Mutations in a nanobody directed at the mRNA interferase YafQ

A glutamate on a helix of the bacterial mRNA interferase YafQ stands out in the target site: two loops of the starting nanobody meet on it, one through hydrogen bonds and the other through a pair of phenylalanines. All structures and binding effects described here are computed, and none has been measured.

Target sequence: MLIIQTTKQFEKDYKKIFKSGQKDMEKIKKIMTQLANSEQLEEKHRDHILIGNHIGRRECHIESDWLLIYRFIDEDKIRFERTGSHSELFS

Starting nanobody: QVQLVESGGGLVQAGGSLRLSCAASGSSISTYELGWYRQAPGKQREVVATSTPSGDTDYADSVKGRFTISRDNDKNTVDLQMNNLKPEDTADYYCRAEDFFGLVPNGDYWGQGTQVTVSS

In silico complex, binder last:
């Protein structure tokens, strides 16, 4: 299991979504756990690398407009960096 | 399963300094909110300082500017530097690790405490 790291902005993103009460947080917790266990996500989550200004980062979809941005650090860590809608993360 | 062990407590004169250390074992604390809490005789336990997984800190008003919490996720530790100690800082000090993201069922762990006594 990879060591999970998080950014300050991820903590804020996560808490905002949690406090909204509009999303099932079990979905993001499941995906985070699968990624930390180096498990391949189902195709519907569209896990892929980002390019351009986001080199080294990966994106997957918890829902169609609920994104999780993360990266692998060294050989033993995963860092969750952002979560939210496409407009919130890429505006 | 996380076990927390505090150390560094003792007797110190007012105006002095003391560093508390909390070592965690069993699992990584990288996704936990870490904190120091204290309980003086006859009083309820109160929060002293907290650190989020990313290292964002918060302090009780009574200790701001005097106490500094620091965490080291690689060493699996959280420390409390206490400066300019006052008699009212006398208490049992407890380390806590609390699941921040809801990833760990029943993820709320406490140390056994370390005694700090500040003499006038």
């Amino acid at each position: 299991m990879l060591i999970i790291q998080t950014t300050k902005q991820f903590e804020k993103d996560y808490k905002k979504i949690f406090k909204s009460g509009q999303k099932d947080m079990e979905k993001i917790k499941k995906i985070m756990t699968q990624l930390a266990n180096s498990e391949q996500l189902e195709e519907k989550h569209r896990d892929h690398i980002l390019i351009g200004n986001h080199i080294g980062r990966r994106e997957c979809h918890i829902e169609s407009d609920w994104l999780l941005i993360y990266r692998f650090i060294d050989e033993d860590k995963i860092r969750f960096e952002r979560t939210g809608s496409h407009s919130e993360l890429f505006s | 399963q996380v076990q927390l062990v505090e150390s560094g407590g003792g007797l110190v004169q007012a105006g002095g300094s003391l560093r508390l250390s909390c070592a965690a074992s069993g699992s990584s604390i990288s996704t936990y909110e870490l904190g120091w809490y204290r309980q003086a005789p006859g009083k309820q336990r109160e929060v002293v300082a907290t650190s989020t997984p990313s290292g964002d800190t918060d302090y009780a008003d009574s200790v701001k500017g005097r106490f500094t919490i620091s965490r080291d996720n690689d060493k699996n530790t959280v420390d409390l530097q206490m400066n300019n100690l006052k008699p009212e800082d006398t208490a049992d000090y407890y380390c806590r690790a609390e699941d921040f993201f809801g990833l760990v069922p029943n993820g709320d762990y406490w140390g056994q405490g370390t005694q700090v006594t500040v003499s006038s």

Numbering is sequential along each chain and follows no antibody scheme. Mutations are always in the binder, and each variant is compared with the parent, the best design up to that point.

(1) The predicted change in binding for p.Ser30Thr with p.Thr31Asn is a large decrease. In the parent's CDR1, Ser30 hydrogen-bonds to the backbone of target Ile4, and Thr31 rests against the same residue. The variant has no reliable pose, but a polar amide at position 31 plausibly suits isoleucine less than threonine's methyl group does.

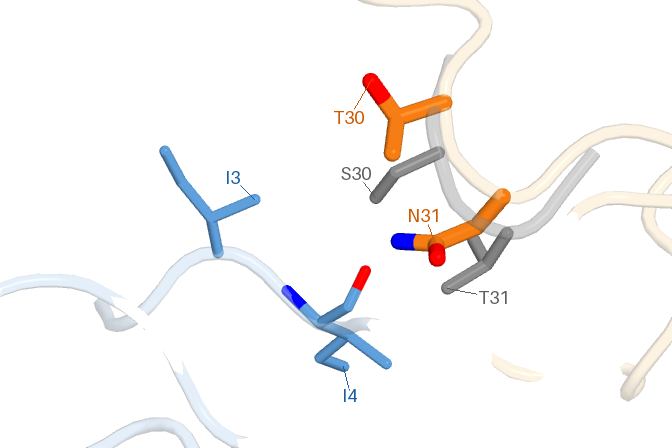
Mutations p.Ser30Thr and p.Thr31Asn beside target Ile3 and Ile4, with old side chains gray, new ones orange and target residues blue. Only one of the repeated predictions is pictured each time, with dashes for its possible hydrogen bonds; the description keeps to bonds found in a majority of the models.

(2) With p.Phe100Asn and p.Leu103Phe, the binder is expected to bind much less avidly. In CDR3, Phe100 originally covers target Glu11 and Lys15, while Leu103 lies against target Lys29. No dependable complex emerges; losing the ring at position 100 may be responsible, although the two mutations cannot be separated.

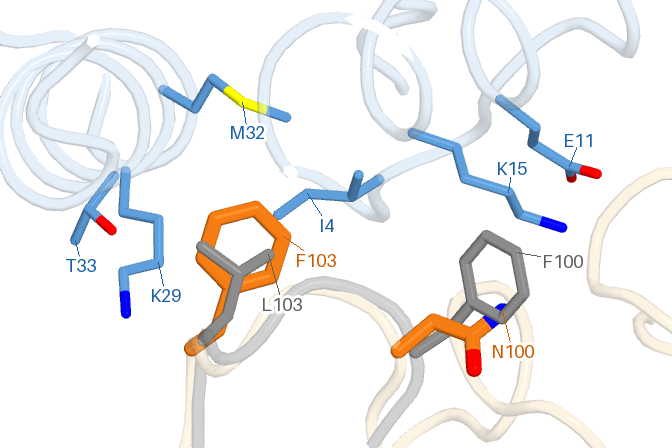
Mutations p.Phe100Asn and p.Leu103Phe with target Glu11, Lys15, Lys29 and Met32.

(3) The binder with p.Ser30Thr and p.Asp56Asn is a predicted hit comparable to the parent, which is retained. Thr30 preserves the bond to the target's Ile4 backbone. In CDR2, Asn56 replaces a salt bridge to target Lys8 with a hydrogen bond, and elsewhere Leu103 gains contact with target Met32. The charge at position 56 appears dispensable.

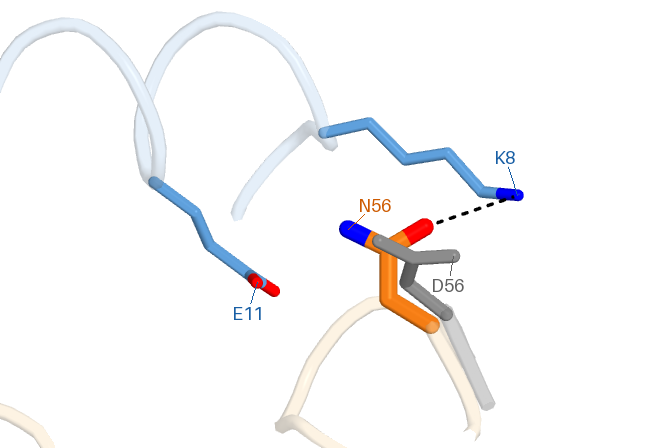
Mutation p.Asp56Asn with target Lys8 and Glu11.

(4) For p.Ser30Phe with p.Pro53Asn, computed binding falls sharply. Phenylalanine puts a bulky ring where serine bonds to target Ile4. Pro53 only grazes target Thr6 and Glu11, but its rigidity may shape CDR2. The variant cannot be placed with confidence, so either mutation could be at fault.

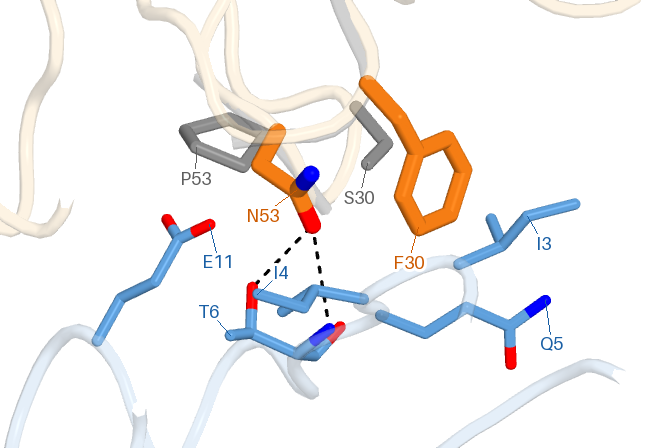
Mutations p.Ser30Phe and p.Pro53Asn with target Ile4, Thr6 and Glu11.

(5) With p.Pro53Asn and p.Phe100His, the modelled binder holds the target far less avidly. The proline is again removed, and a smaller, more polar ring replaces the phenylalanine lying over target Glu11 and Lys15. A looser loop and poorer nonpolar contact are both possible, though the pose is too uncertain to tell.

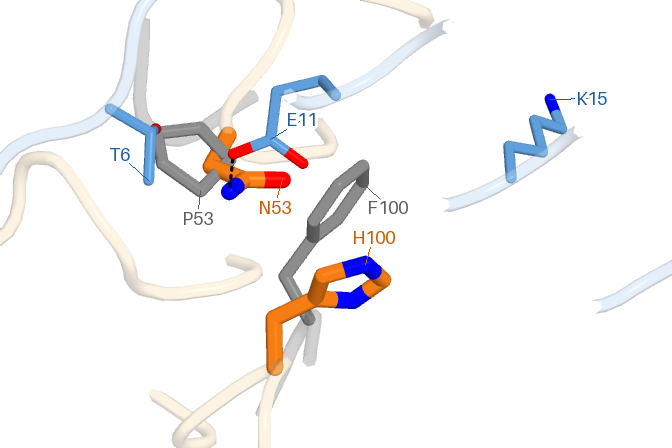
Mutations p.Pro53Asn and p.Phe100His with target Thr6, Glu11 and Lys15.

(6) The binder with p.Ser28Tyr and p.Asp56Thr is a stronger predicted hit than the parent. Ser28 merely brushes target Ile3, whereas Tyr28 lies against target Met1 and Ile4. Thr56 gives up the salt bridge to target Lys8, and binder Ser54 gains packing against Glu11. The ring's new hydrophobic contact probably outweighs the lost ion pair. Both mutations pass into the new parent.

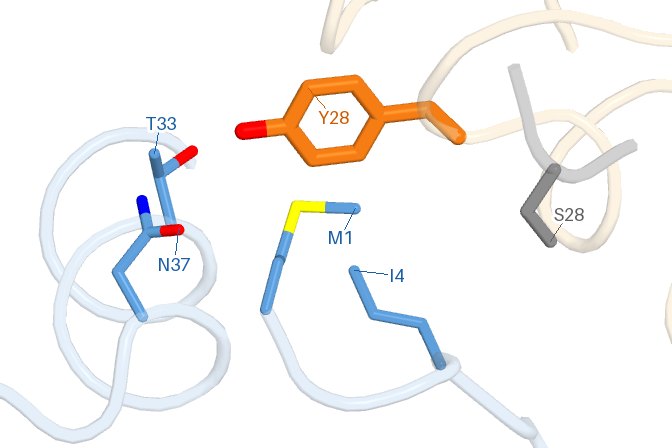
Mutation p.Ser28Tyr with target Met1, Ile4, Thr33 and Asn37, the old binder superposed on the new pose.

(7) The predicted effect of p.Thr31Leu with p.Thr52Ser is a large decrease in binding. Leu31 still contacts target Ile4, and Ser52 keeps the hydrogen bond to target Glu11, but binder Tyr28 loses its contact with Ile4. The larger leucine may displace the tyrosine, although the contacts hardly explain so large a drop.

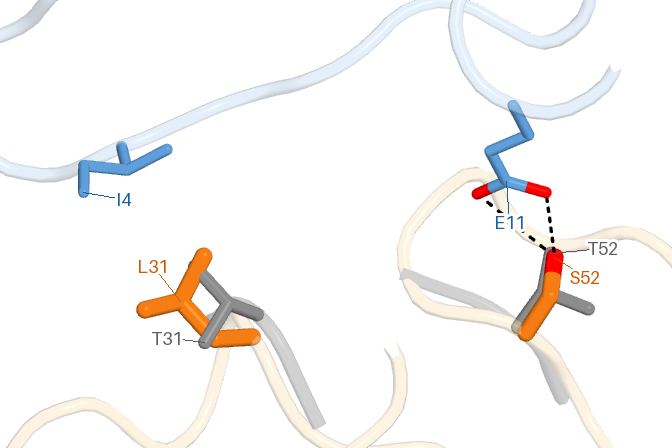
Mutations p.Thr31Leu and p.Thr52Ser with target Ile4 and Glu11.

(8) With p.Pro53Ile and p.Thr56Ser, binding is expected to be much less avid. Both original residues make only marginal contact, Pro53 with target Thr6 and Glu11, and Thr56 with target Lys8 and Glu11. The absence of a trustworthy pose may therefore reflect a change in CDR2 conformation.

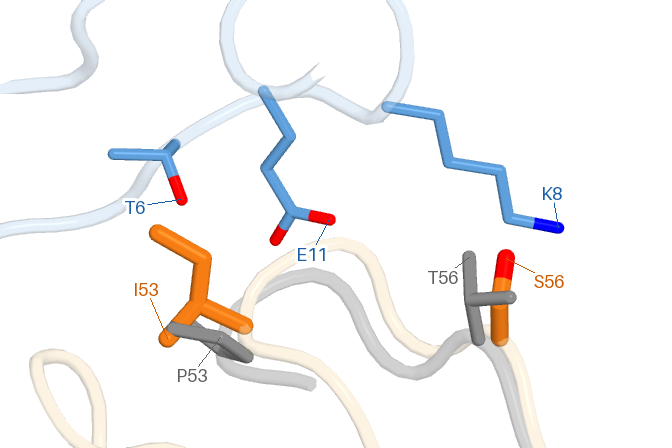
Mutations p.Pro53Ile and p.Thr56Ser, overlaid on the parent's pose, with target Thr6, Lys8 and Glu11.

(9) The binder with p.Tyr28Phe and p.Phe101Leu is a much weaker computed hit than the parent. Phe28 retains contact with target Met1 and Ile4. Phe101, however, nestles among target Thr6, Phe10, Glu11 and Tyr14, and leucine keeps only the packing and backbone hydrogen bond with Tyr14. An underfilled pocket is the likelier cause.

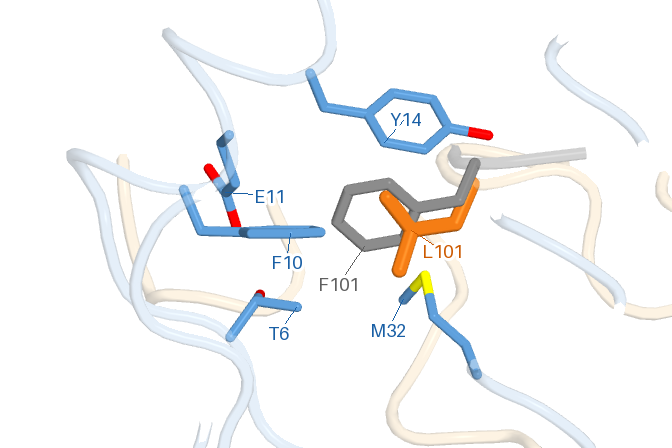
Mutation p.Phe101Leu with target Thr6, Phe10, Glu11 and Tyr14.

(10) For p.Tyr28Thr with p.Thr56Asp, predicted binding decreases. Asp56 restores the salt bridge to target Lys8, but Thr28 loses touch with target Met1 and Ile4, and binder Ser54 no longer packs against Glu11. This supports the inference that the ring matters more than the ion pair.

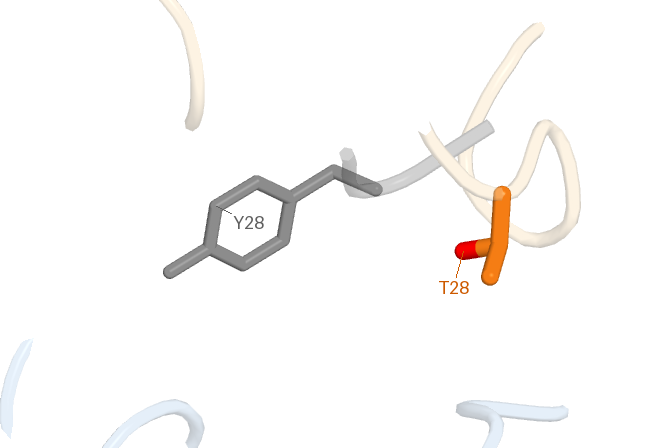
Mutation p.Tyr28Thr, the old binder superposed on the new pose, with no target residue near enough to draw.

(11) With p.Tyr28Glu and p.Ser30His, predictions suggest the binder may well bind less avidly. Glu28 makes no lasting contact, as might be expected of a charge offered to target Met1 and Ile4. His30 leans on target Ile3 in place of bonding to the Ile4 backbone, and binder Ser54 again loses its packing against Glu11.

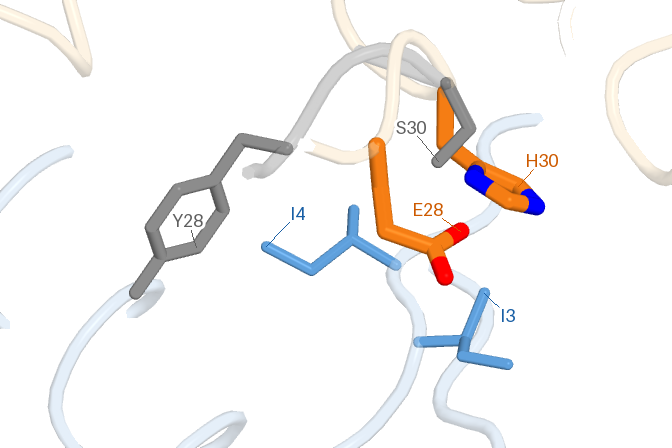
Mutations p.Tyr28Glu and p.Ser30His with target Ile3 and Ile4, the old binder superposed on the new pose.

(12) The binder with p.Ser30Leu and p.Leu103Thr is a far weaker predicted hit than the parent. Its placement is unresolved. Leucine's side chain cannot reproduce serine's hydrogen bond to target Ile4, and threonine is probably too short to cover target Lys29 and Met32 as the parent's Leu103 does.

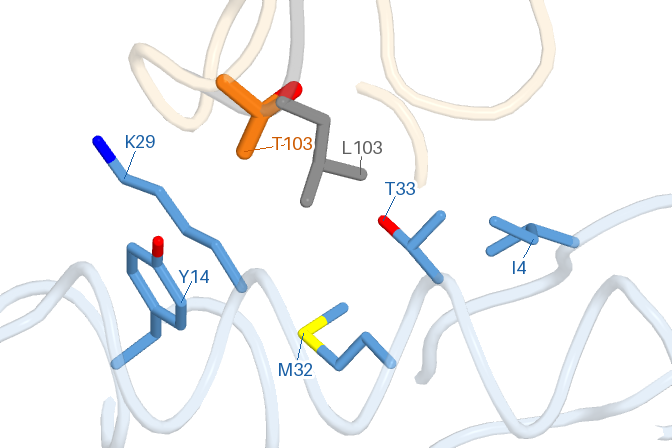
Mutation p.Leu103Thr, overlaid on the parent's pose, with target Tyr14, Lys29, Met32 and Thr33.

(13) The computed change for p.Ser30Tyr with p.Leu103Glu is a large loss of binding. No credible pose results. Glutamate could in principle pair with target Lys29, but it would also bring a charge against nonpolar Met32, while tyrosine may crowd the spot where serine bonds to target Ile4.

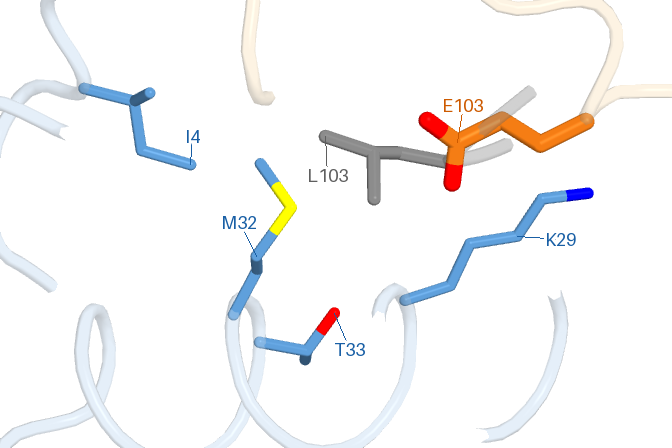
Mutation p.Leu103Glu, overlaid on the parent's pose, with target Lys29, Met32 and Thr33.

(14) With p.Tyr32Phe and p.Pro53Ile, the binder is predicted to bind far less avidly. Tyr32 has no stable target contact, and Pro53 only skims target Thr6 and Glu11, so contacts do not explain why the pose becomes unreliable. An effect on loop shape is again possible.

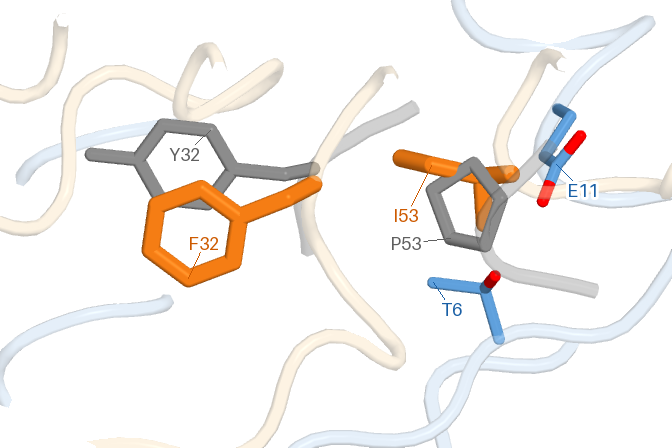
Mutations p.Tyr32Phe and p.Pro53Ile with target Thr6 and Glu11.

(15) The binder with p.Phe101Leu and p.Gly102Ala is a much weaker modelled hit than the parent. It has no well-defined pose. The ring beside target Phe10 and Tyr14 is removed, and alanine may restrict the backbone geometry that lets Gly102 hydrogen-bond to target Lys29.

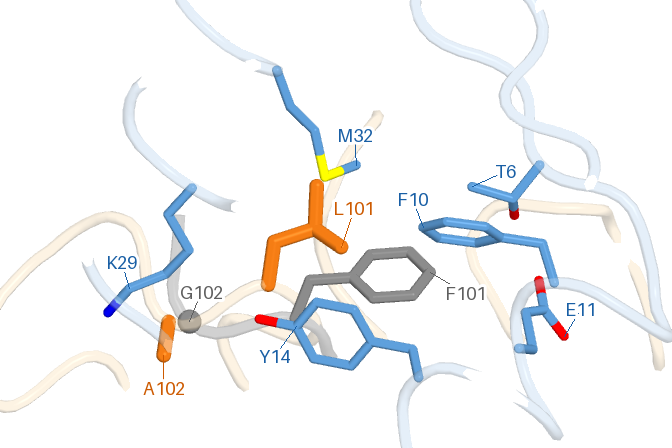
Mutations p.Phe101Leu and p.Gly102Ala with target Phe10, Tyr14 and Lys29.

(16) For p.Ser30Met with p.Phe101Thr, expected binding drops steeply. Methionine lacks the hydroxyl that serine offers the target's Ile4 backbone, and threonine seems too small for the space among target Thr6, Phe10, Glu11 and Tyr14. Without a reliable complex, both explanations remain tentative.

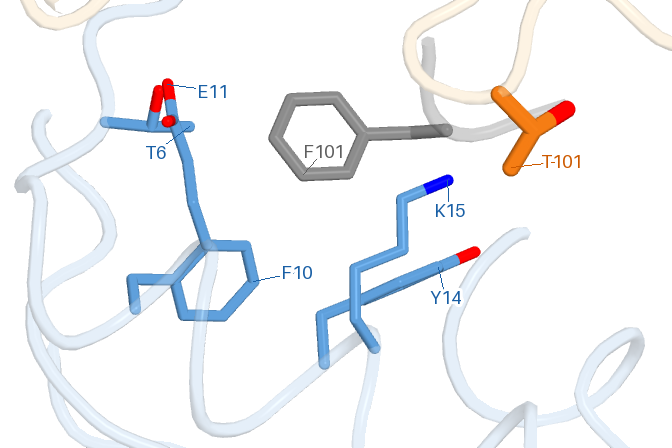
Mutation p.Phe101Thr, overlaid on the parent's pose, with target Thr6, Phe10, Glu11 and Tyr14.

(17) With p.Tyr28Ile and p.Pro53Tyr, computed binding is much less avid. Ile28 fails to hold target Met1 and Ile4, suggesting that hydrophobicity alone is insufficient, and Tyr53 scarcely reaches target Glu11. Binder Ser54 loses packing against Thr7 and Glu11, Phe101 exchanges Glu11 for Met32, and Thr52 gains packing against Glu11, consistent with a shifted interface.

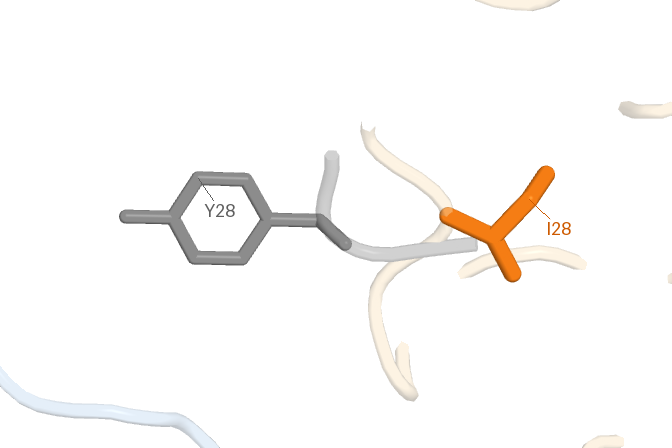
Mutation p.Tyr28Ile, the old binder superposed on the new pose, with no target residue within drawing range.

(18) The binder with p.Ser30Asp and p.Leu103Trp is a much stronger predicted hit than the parent. Asp30 keeps the hydrogen bond to the target's Ile4 backbone and adds packing there. Trp103 retains leucine's contacts with target Lys29 and Met32, reaches Thr33, and hydrogen-bonds to Tyr14 and, through its backbone, to Lys29. Binder Tyr28 also gains Thr33, while Ser54 loses Lys8. The indole's broad face and polar NH plausibly suit this mixed surface, though neither mutation is tested alone. Both are kept.

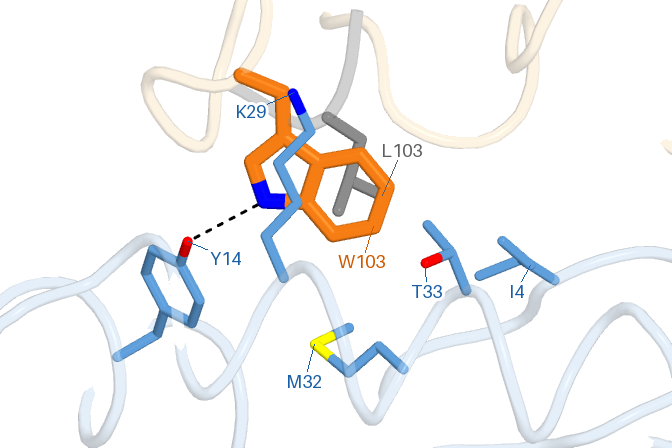
Mutation p.Leu103Trp with target Tyr14, Lys29, Met32 and Thr33.

Variant 18 is the best design overall. It carries p.Ser28Tyr, p.Ser30Asp, p.Asp56Thr and p.Leu103Trp, and is predicted to bind far better than the starting nanobody.

Final nanobody: QVQLVESGGGLVQAGGSLRLSCAASGSYIDTYELGWYRQAPGKQREVVATSTPSGTTDYADSVKGRFTISRDNDKNTVDLQMNNLKPEDTADYYCRAEDFFGWVPNGDYWGQGTQVTVSS

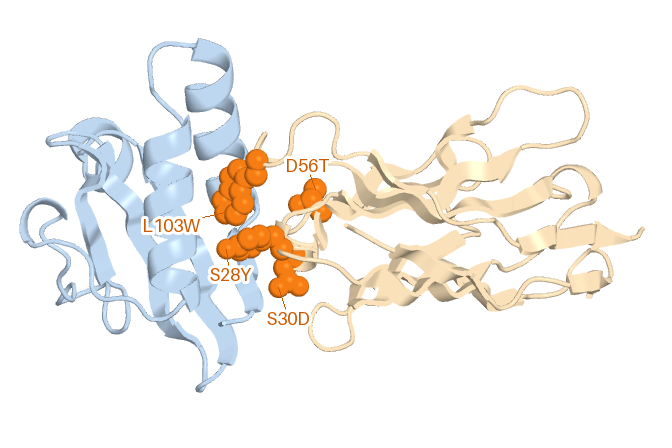
The final complex, with the target pale blue, the binder pale orange and side chains that differ from the start as orange spheres.

The predictions favor aromatic side chains on the target's nonpolar surfaces: Tyr28 against target Met1 and Ile4, Phe100 over Glu11 and Lys15, Phe101 beside Phe10 and Tyr14, and Trp103 across Lys29, Met32 and Thr33. They also favor a small hydrogen-bonding residue at binder position 30, aspartate in the best design, with Thr31 next to it and with Thr52 and Ser54 bonded to target Glu11. Binder framework Asp74 pairs with target Lys77 near the like-charged Asp76, but its contribution is untested, and a salt bridge from position 56 appears optional.

The predictions disfavor bulky residues at binder position 30, nonaromatic residues at 28 or 101, and replacement of Thr31, Pro53 or Phe100, as well as threonine or glutamate at 103. Because every variant carries two mutations, each of these preferences is an inference from paired changes.